A binder at this site has to cover hydrophobic side chains that sit among charged ones. The target, a TIGR00725 family protein from Bacteroidota, ends in a helix where tryptophan, leucine and isoleucine mingle with aspartates, and largely polar loops lie alongside. Shielding the nonpolar groups from water is favorable, but burying a carboxylate without a partner is costly.

The target sequence is: MNASRVQATVIGDSDAEPEALTAAEAVGAILARLGVTVVTGGRGGIMEAASKGAAEAGGLTVGVLPFEDSSKANSWCKVVIPTGLGHARNYVNILCGDFIIVIGGGAGTLSEMCFAWIQNKPIFALKAFGGYAQEFAGKQLDSLRPDVVISCENLRELEKKIGDWLHLDNILN

The starting binder is a 115-residue nanobody (VHH): QLQLVESGGGLVQAGGSMRLSCAASRNIINDVVGWHRQAPGKQRELVAKIFRGKIDYADSVKGRFTISRDNTKNTVYLQMNSLKVEDTAVYYCAAVSFNSMKDYWGQGTQVTVSS

Folding the sequences together gives this model.
């Protein structure tokens, strides 16, 4: 039995620029190669791109929908959870992740960043695509945690920092 | 910077119990934190560690020792039950910080188990 199952929630807008979508797809593939299950809100844009990248790289994908209708998930979610919770789904989405990856993002994404912060989860921000990911990269959301939103300039840096975090306990032996 | 201060060590009879505390100078919820020990003439060995809800114990202490944390107090505990003379050692609190990728060590606290 593998007791060290690891999941990441990828957050970002349902309507994003082509360059951000390409990056999100690459993020999904990176996570799949690292053996990390990809969780998203199950909708379009960043969520769909990350799910596609993960699925095509052989990873497990989960879509946590705000709707009661599972048929509204993007086609790349292997597991679909139709919560019917509307905006409250965002909290469930965050709880699913051991760590959070942020690409761009407006108010909905910011709400998820705040939930992640309150729940003491690591937050990796891919900085180059604007939004609240860029705004908070390298910053605290408040003074209640000693760490910051983890700034990632590019995909190489993101992959390195996720890998370092996943293997942190191998240092203390 | 992270500072770790151990307390709770001392003399205890075999079969007894003792709880060690490790107070951190900041929130350590996202760090690896654990206990090592070094008996006279031996290499330092991992006793227990905790990270992301994952707990690991050395085989020699499983079932007798319990690691736990209180995140509101930035403190990690080692509850040691059914103590044996061979548990006699200096016990060190240690942590690995994600920000620095460095390990940090306390000064150690002596635990002496008498028969």
């Amino acid at each position: 039995m593998n007791a060290s199952r690891v999941q990441a929630t990828v957050i970002g807008d349902s309507d994003a620029e082509p360059e951000a979508l390409t990056a999100a797809e690459a993020v999904g593939a990176i996570l799949a190669r690292l053996g990390v299950t990809v969780v998203t809100g199950g909708r379009g844009g960043i969520m769909e791109a990350a799910s596609k990248g993960a699925a095509e790289a052989g990873g497990l994908t989960v879509g946590v929908l705000p709707f009661e209708d599972s048929s509204k998930a993007n086609s790349w979610c292997k597991v679909v959870i139709p919560t019917g919770l509307g905006h409250a789904r965002n909290y469930v989405n965050i709880l699913c992740g051991d760590f959070i990856i942020v690409i761009g993002g407006g108010a909905g994404t910011l709400s998820e960043m705040c939930f992640a912060w309150i729940q003491n989860k690591p937050i990796f921000a891919l900085k180059a695509f604007g939004g609240y990911a860029q705004e908070f990269a390298g910053k605290q959301l408040d003074s209640l945690r000693p760490d910051v939103v983890i700034s990632c300039e590019n995909l190489r840096e993101l992959e390195k920092k996720i890998g370092d975090w996943l293997h942190l306990d191998n240092i203390l032996n | 910077q992270l500072q770790l201060v151990e307390s709770g060590g001392g003399l205890v009879q075999a079969g007894g119990s003792m709880r060690l505390s490790c107070a951190a100078s900041r929130n350590i919820i996202n760090d690896v934190v654990g206990w090592h020990r070094q008996a006279p003439g031996k290499q330092r060995e991992l006793v227990a560690k905790i990270f992301r809800g994952k707990i690991d114990y050395a085989d020699s202490v499983k079932g007798r020792f319990t690691i736990s944390r209180d995140n509101t107090k930035n403190t990690v505990y080692l509850q040691m039950n059914s103590l044996k003379v061979e548990d006699t050692a200096v016990y060190y609190c240690a942590a690995v910080s994600f920000n620095s990728m460095k390990d940090y060590w306390g000064q150690g606290t002596q635990v002496t188990v008498s028969s």

Residues are numbered sequentially along each chain, with no antibody numbering scheme. All structures and binding effects here come from a computer model's assessment of the interface, and none is measured. Each mutant is built on and compared with the working design, the best so far. At the outset that is the starting nanobody, which cannot be placed on the target with confidence.

The first mutant, F51Y+F98L, adds a hydroxyl to a CDR2 ring and makes a CDR3 ring aliphatic. What either phenylalanine touches is unknown. The mutant ranks lower, and since its placement is also uncertain, contacts cannot explain why.

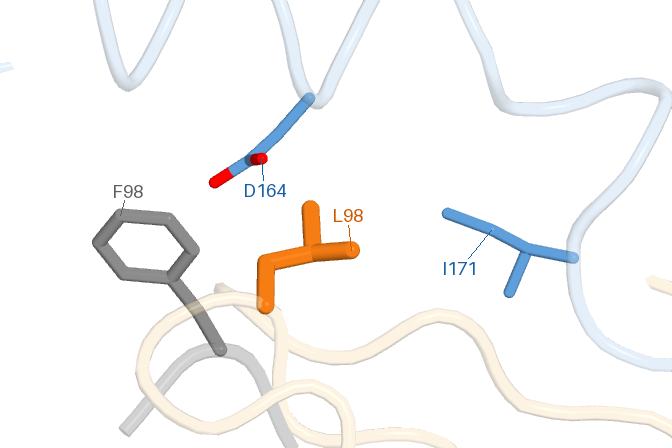
F98L near target Asp164 and Ile171, with the old binder laid onto the new pose, the old side chain gray, the new one orange and target residues blue. Only one of the repeated predictions is pictured each time, with dashes for its possible hydrogen bonds; the discussion ignores those that don't recur across predictions.

V32I adds a carbon to a CDR1 valine whose partners are likewise undefined. The swap is predicted to diminish binding. No reliable pose emerges, so a preference for the smaller side chain is only a tentative reading.

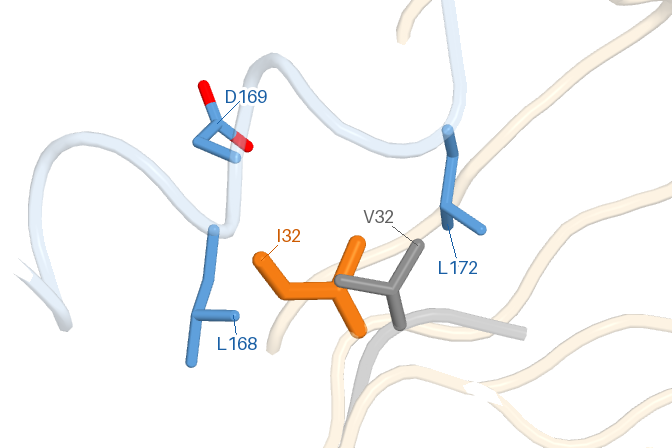
V32I beside target Leu168, Asp169 and Leu172.

I29T+V32K makes two nonpolar CDR1 residues polar, again with no established contacts to go on. It ranks lower. The complex stays unresolved and offers no structural reason.

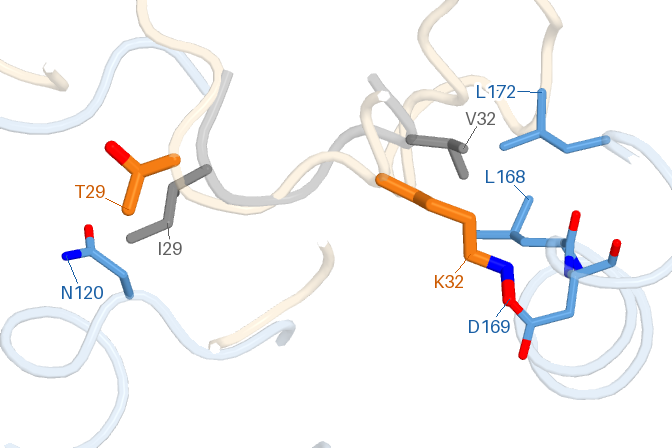
I29T+V32K with target Asn120, Leu168, Asp169 and Leu172.

N99H replaces a CDR3 amide, also without assigned contacts, with an imidazole. It is predicted to boost binding greatly and becomes the working design. The nanobody now takes a defined position, with His99 against target Pro146 and Asp147. The ring may fit this loop better than the smaller amide does, helping to settle the rest of the interface.

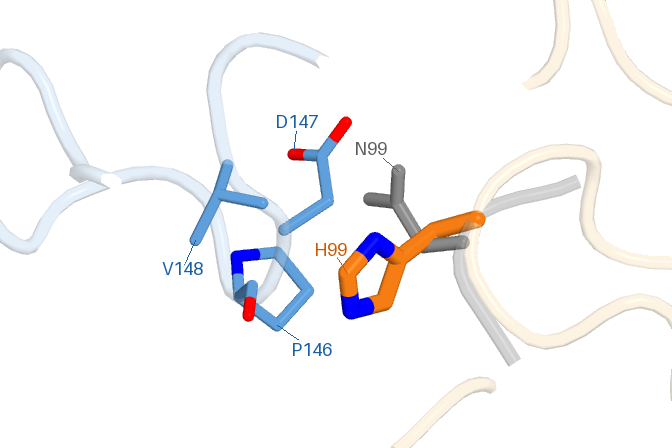
N99H near target Pro146, Asp147 and Val148, with the old binder laid onto the new pose.

V32Y+F51K alters two residues facing the target's final helix. Binder Val32 and Phe51 both rest on Leu168 and Asp169, and Val32 also reaches Leu172 just beyond the helix. The mutant ranks far lower and has no dependable pose. Tyrosine may crowd the leucines, or lysine may cover them poorly compared with a ring.

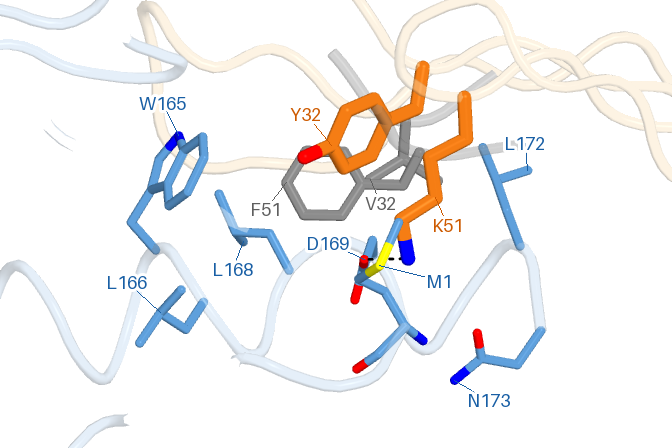
V32Y+F51K among target Trp165, Leu168, Asp169 and Leu172.

M101D puts a carboxylate in CDR3, where methionine lies against target Asp164, Leu168 and Ile171. This is predicted to diminish binding sharply, and the placement becomes uncertain. A short acid probably gives up nonpolar contact while bringing negative charge close to Asp164.

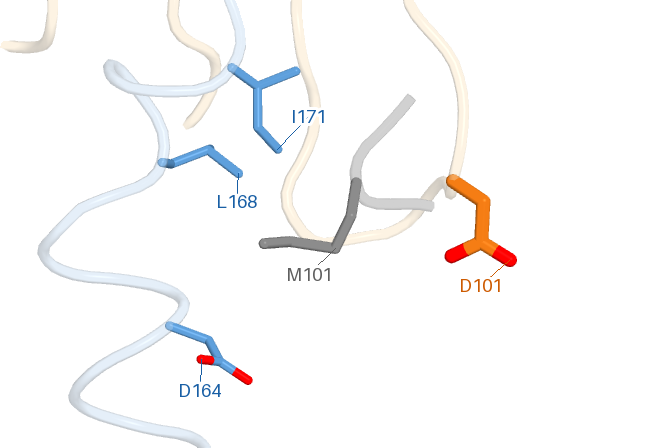
M101D laid onto the earlier pose, near target Asp164, Leu168 and Ile171.

V32L+G34P enlarges two CDR1 residues: Val32, on target Leu168, Asp169 and Leu172, and Gly34, which only grazes Leu172. It ranks far lower, with no trustworthy contacts to inspect. Leucine may fit poorly, and proline could distort a backbone that glycine accommodates.

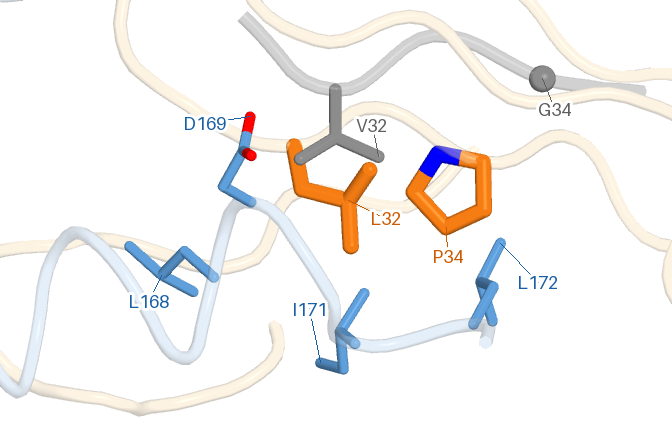
V32L+G34P with target Leu168, Asp169, Ile171 and Leu172.

N27Q+I29R changes CDR1 near target Asn120, which makes a backbone hydrogen bond with binder Asn27 and faint contact with Ile29. The mutant ranks higher, and both swaps join the working design. Gln27 packs against Asn120, while Arg29 has no consistent partner at this stage. The longer amide may help, or arginine may suit an exposed position, but the pair cannot be separated.

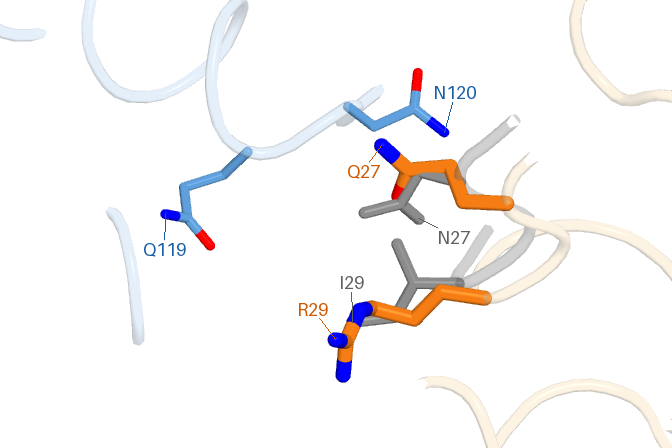
N27Q+I29R beside target Gln119 and Asn120.

G53A+F98S adds a methyl at a CDR2 position without regular target contact and removes the CDR3 ring that sits on target Asn120, Lys121 and Pro122. It is predicted to diminish binding greatly. Ala53 brushes target Ser4, and Ser98 meets Trp165 through packing and a backbone hydrogen bond. Binder His99 takes up contact with Asn120 as Gln27 loses its packing and Asn30 its hydrogen bond there, and Phe51 leaves Trp165. These shifts suggest that a large residue at 98 helps keep the loops aligned, though Ala53 may contribute.

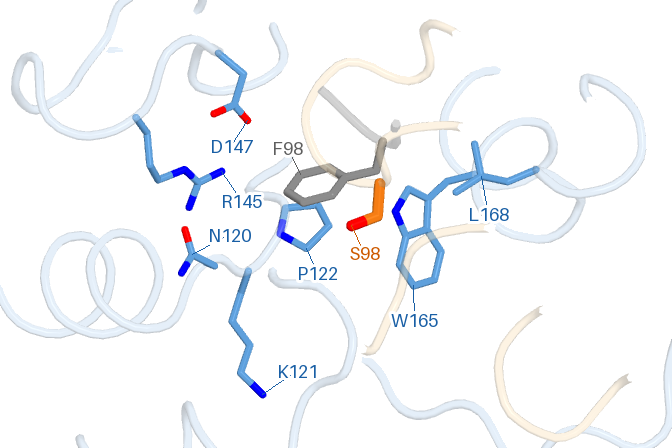
F98S with target Asn120, Lys121, Pro122 and Trp165.

R52Y+F98G removes that same ring and replaces a CDR2 arginine that lies on target Trp165 and forms a salt bridge with target Asp98. The mutant ranks far lower. It adopts a different pose, with Tyr52 on target Ile150 and Gly98 just reaching Lys160. Losing the charge pair and the ring together plausibly removes the support for the earlier orientation.

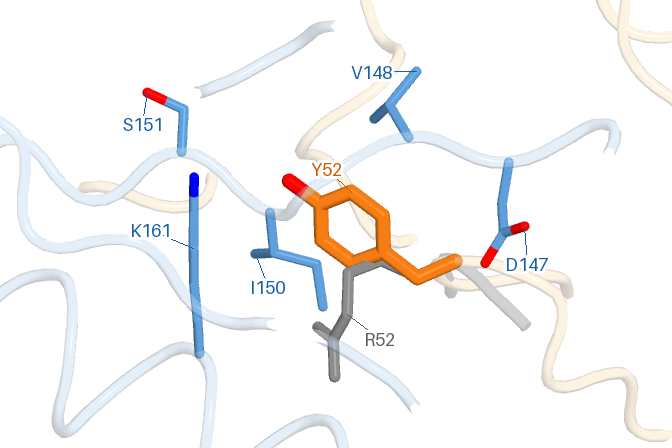
R52Y near target Asp147, Val148 and Ile150, with the old binder laid onto the new pose.

R52M+A94Y exchanges the salt-bridging arginine for a neutral chain and enlarges the CDR3 alanine that touches target Leu172. Predicted binding diminishes steeply, and no clear pose remains. Methionine cannot pair with target Asp98, and tyrosine may be too bulky beside Leu172. Either could account for the result.

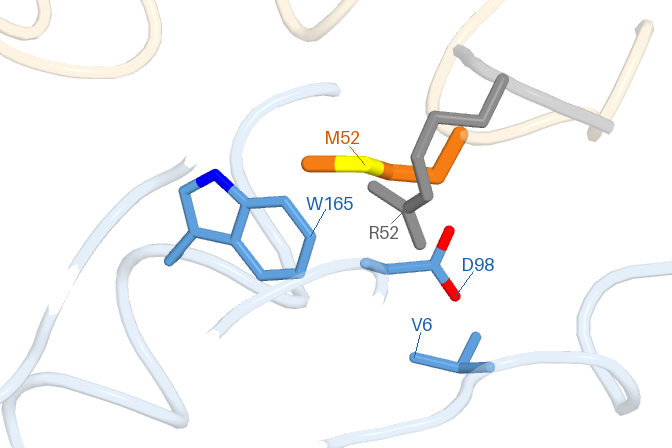
R52M laid onto the earlier pose, near target Val6, Asp98 and Trp165.

M101R+D103L makes CDR3 more positive. In the working design, Met101 contacts target Asp164 and Leu168, while Asp103 has no lasting partner. The pair is predicted to boost binding and is carried forward. Arg101 lies along Asp164, Leu168 and Ile171 and hydrogen bonds to the Asp164 backbone. Leu103 skims Leu172, although binder His36 loses contact with Asn173 and binder Trp105 with Leu172. Arginine seems to keep methionine's reach while adding a donor, consistent with aspartate's poor showing at 101. Removing Asp103 may also help near this acidic helix.

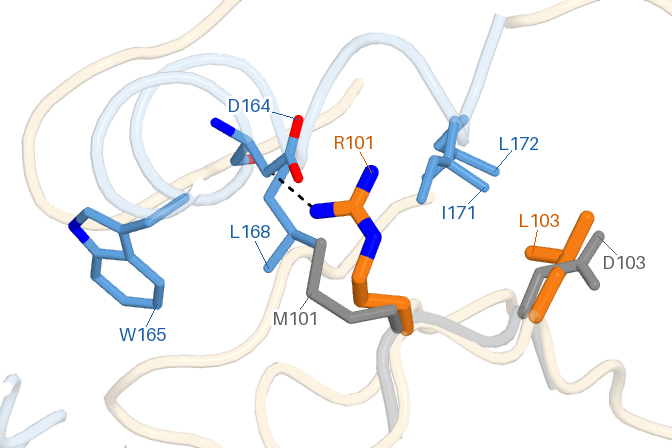
M101R+D103L with target Asp164, Leu168, Ile171 and Leu172.

F51M+V96F removes the CDR2 ring covering target Trp165, Leu168 and Asp169, and adds one in CDR3 where valine meets Leu168, Ile171 and Leu172. It ranks far lower and cannot be placed reliably. Flexible methionine may be a poor substitute for a flat ring, and phenylalanine may overfill the space at 96.

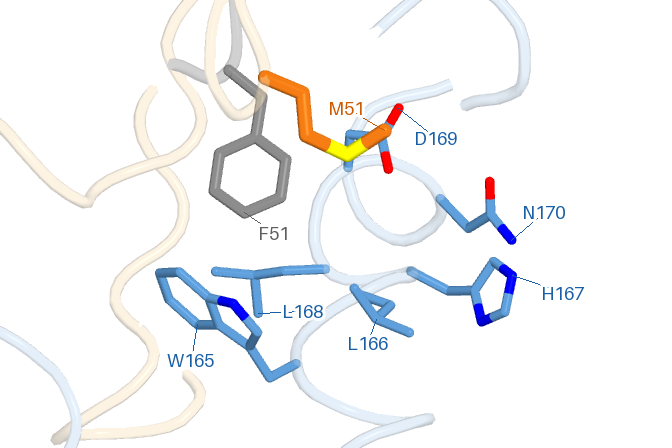
F51M laid onto the earlier pose, near target Trp165, Leu168 and Asp169.

K54L+F98L puts leucine in place of both a CDR2 lysine, salt-bridged to target Asp169, and the ring on target Asn120, Lys121 and Pro122. The mutant ranks lower. Leu54 makes only glancing contact with target Asn2, and Leu98 settles on Pro122 and Trp165. Hydrogen bonds from binder His36 and Lys49 to the target's tail rearrange, and Ala94 loses Leu172. The missing salt bridge and the smaller side chain at 98 are both plausible costs.

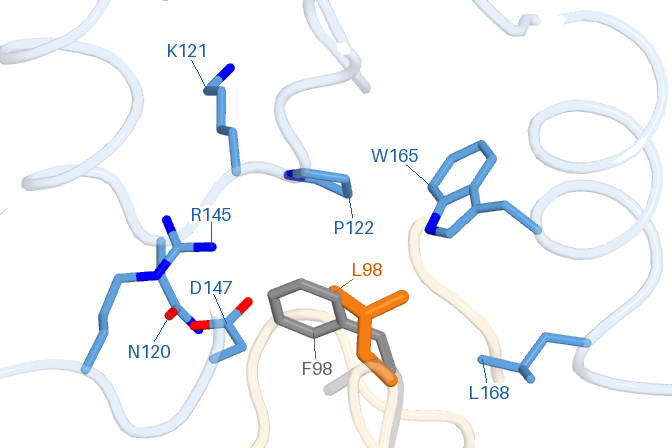
F98L among target Asn120, Lys121, Pro122 and Trp165.

Q27N+H99N restores two starting residues. Gln27 rests on target Asn120, while His99 lies along Arg145, Pro146 and Asp147 and hydrogen bonds to Asp147. The swaps are predicted to diminish binding. Asn27 scarcely reaches Asn120, Asn99 keeps only packing on Asp147, and binder Phe98 loses Asn120 and Lys121. Asparagine appears too short to engage these loops fully, although the complex stays defined without His99 in this background.

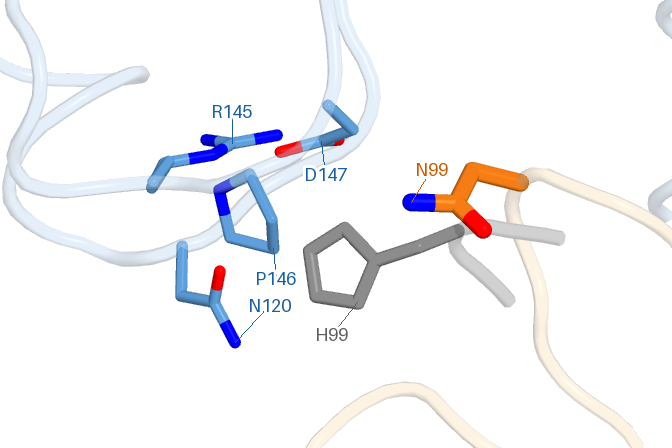
H99N with target Asn120, Arg145, Pro146 and Asp147.

V32K+G34V introduces a charge where valine meets target Leu168, Asp169 and Leu172, and a branched side chain where glycine lightly touches Leu172. It ranks far lower, with the binder's position left uncertain. Any attraction between lysine and Asp169 is probably outweighed by crowding or charge burial near the leucines.

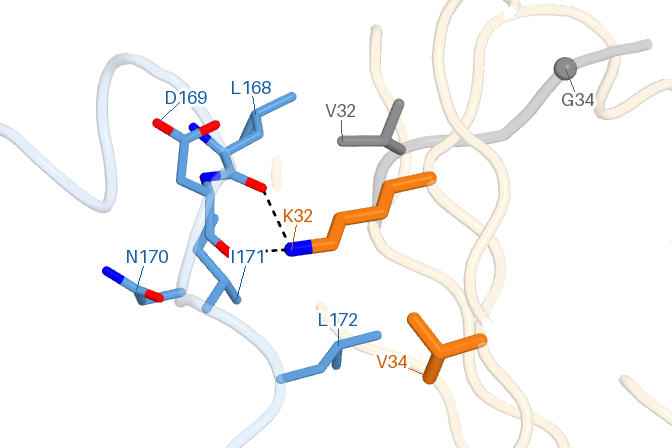
V32K+G34V beside target Leu168, Asp169, Ile171 and Leu172.

F98Y+H99Q adds a hydroxyl to the ring on target Asn120, Lys121 and Pro122, and substitutes an amide for the histidine on Arg145, Pro146 and Asp147. It ranks higher and becomes the working design. Tyr98 packs against Pro122, Asp147, Ile150 and Trp165 and hydrogen bonds to Arg145 and Asp147. Gln99 stays on Asp147 and hydrogen bonds to the Val148 backbone. Binder Asn30 gains contact with Pro122, while Val96 loses Leu172. Tyrosine probably suits this mixed surface by combining a ring with a polar tip, and glutamine reaches farther than asparagine, but neither swap is tested alone.

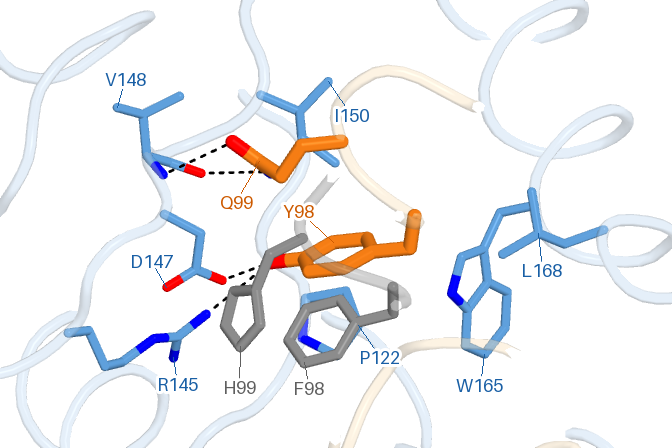
F98Y+H99Q with target Pro122, Arg145, Asp147, Val148, Ile150 and Trp165.

The best design overall carries N27Q+I29R+F98Y+N99Q+M101R+D103L relative to the start and ranks far higher than it, with a confidently predicted interface.

Its sequence is: QLQLVESGGGLVQAGGSMRLSCAASRQIRNDVVGWHRQAPGKQRELVAKIFRGKIDYADSVKGRFTISRDNTKNTVYLQMNSLKVEDTAVYYCAAVSYQSRKLYWGQGTQVTVSS

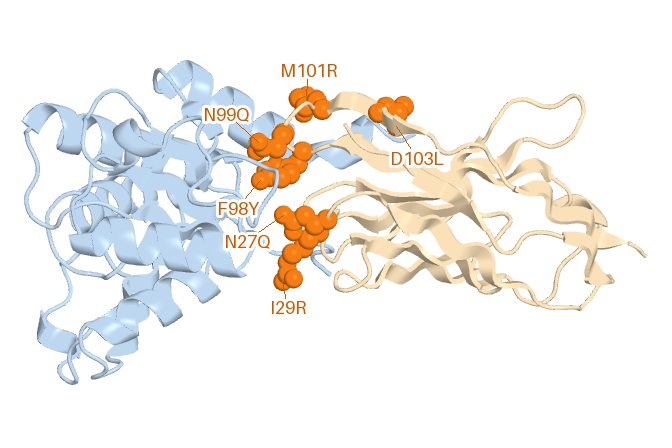
The whole final complex, with the target pale blue, the binder pale orange and side chains that differ from the start as orange spheres.

The predictions favor a binder that meets target Leu168, Ile171 and Leu172 with a compact, nonpolar surface, here Val32, Gly34, Ala94 and Val96. In CDR2, they favor keeping Phe51 against the helix, with Arg52 paired to target Asp98 and Lys54 to target Asp169. Except at position 32, these preferences rest entirely on paired swaps, so each position's share is uncertain.

In CDR3, they favor an aromatic residue at 98 and a polar residue longer than asparagine at 99, best as tyrosine with glutamine, to engage the target loop from Arg145 to Val148. Position 101 suits a long side chain, methionine or arginine, that can lie along the helix. Single swaps give the clearest evidence at 99 and 101. The changes to avoid are an acid at 101, added bulk or charge against the target's leucines, loss of the rings at 51 and 98, and removal of the CDR2 charges that meet the target's aspartates.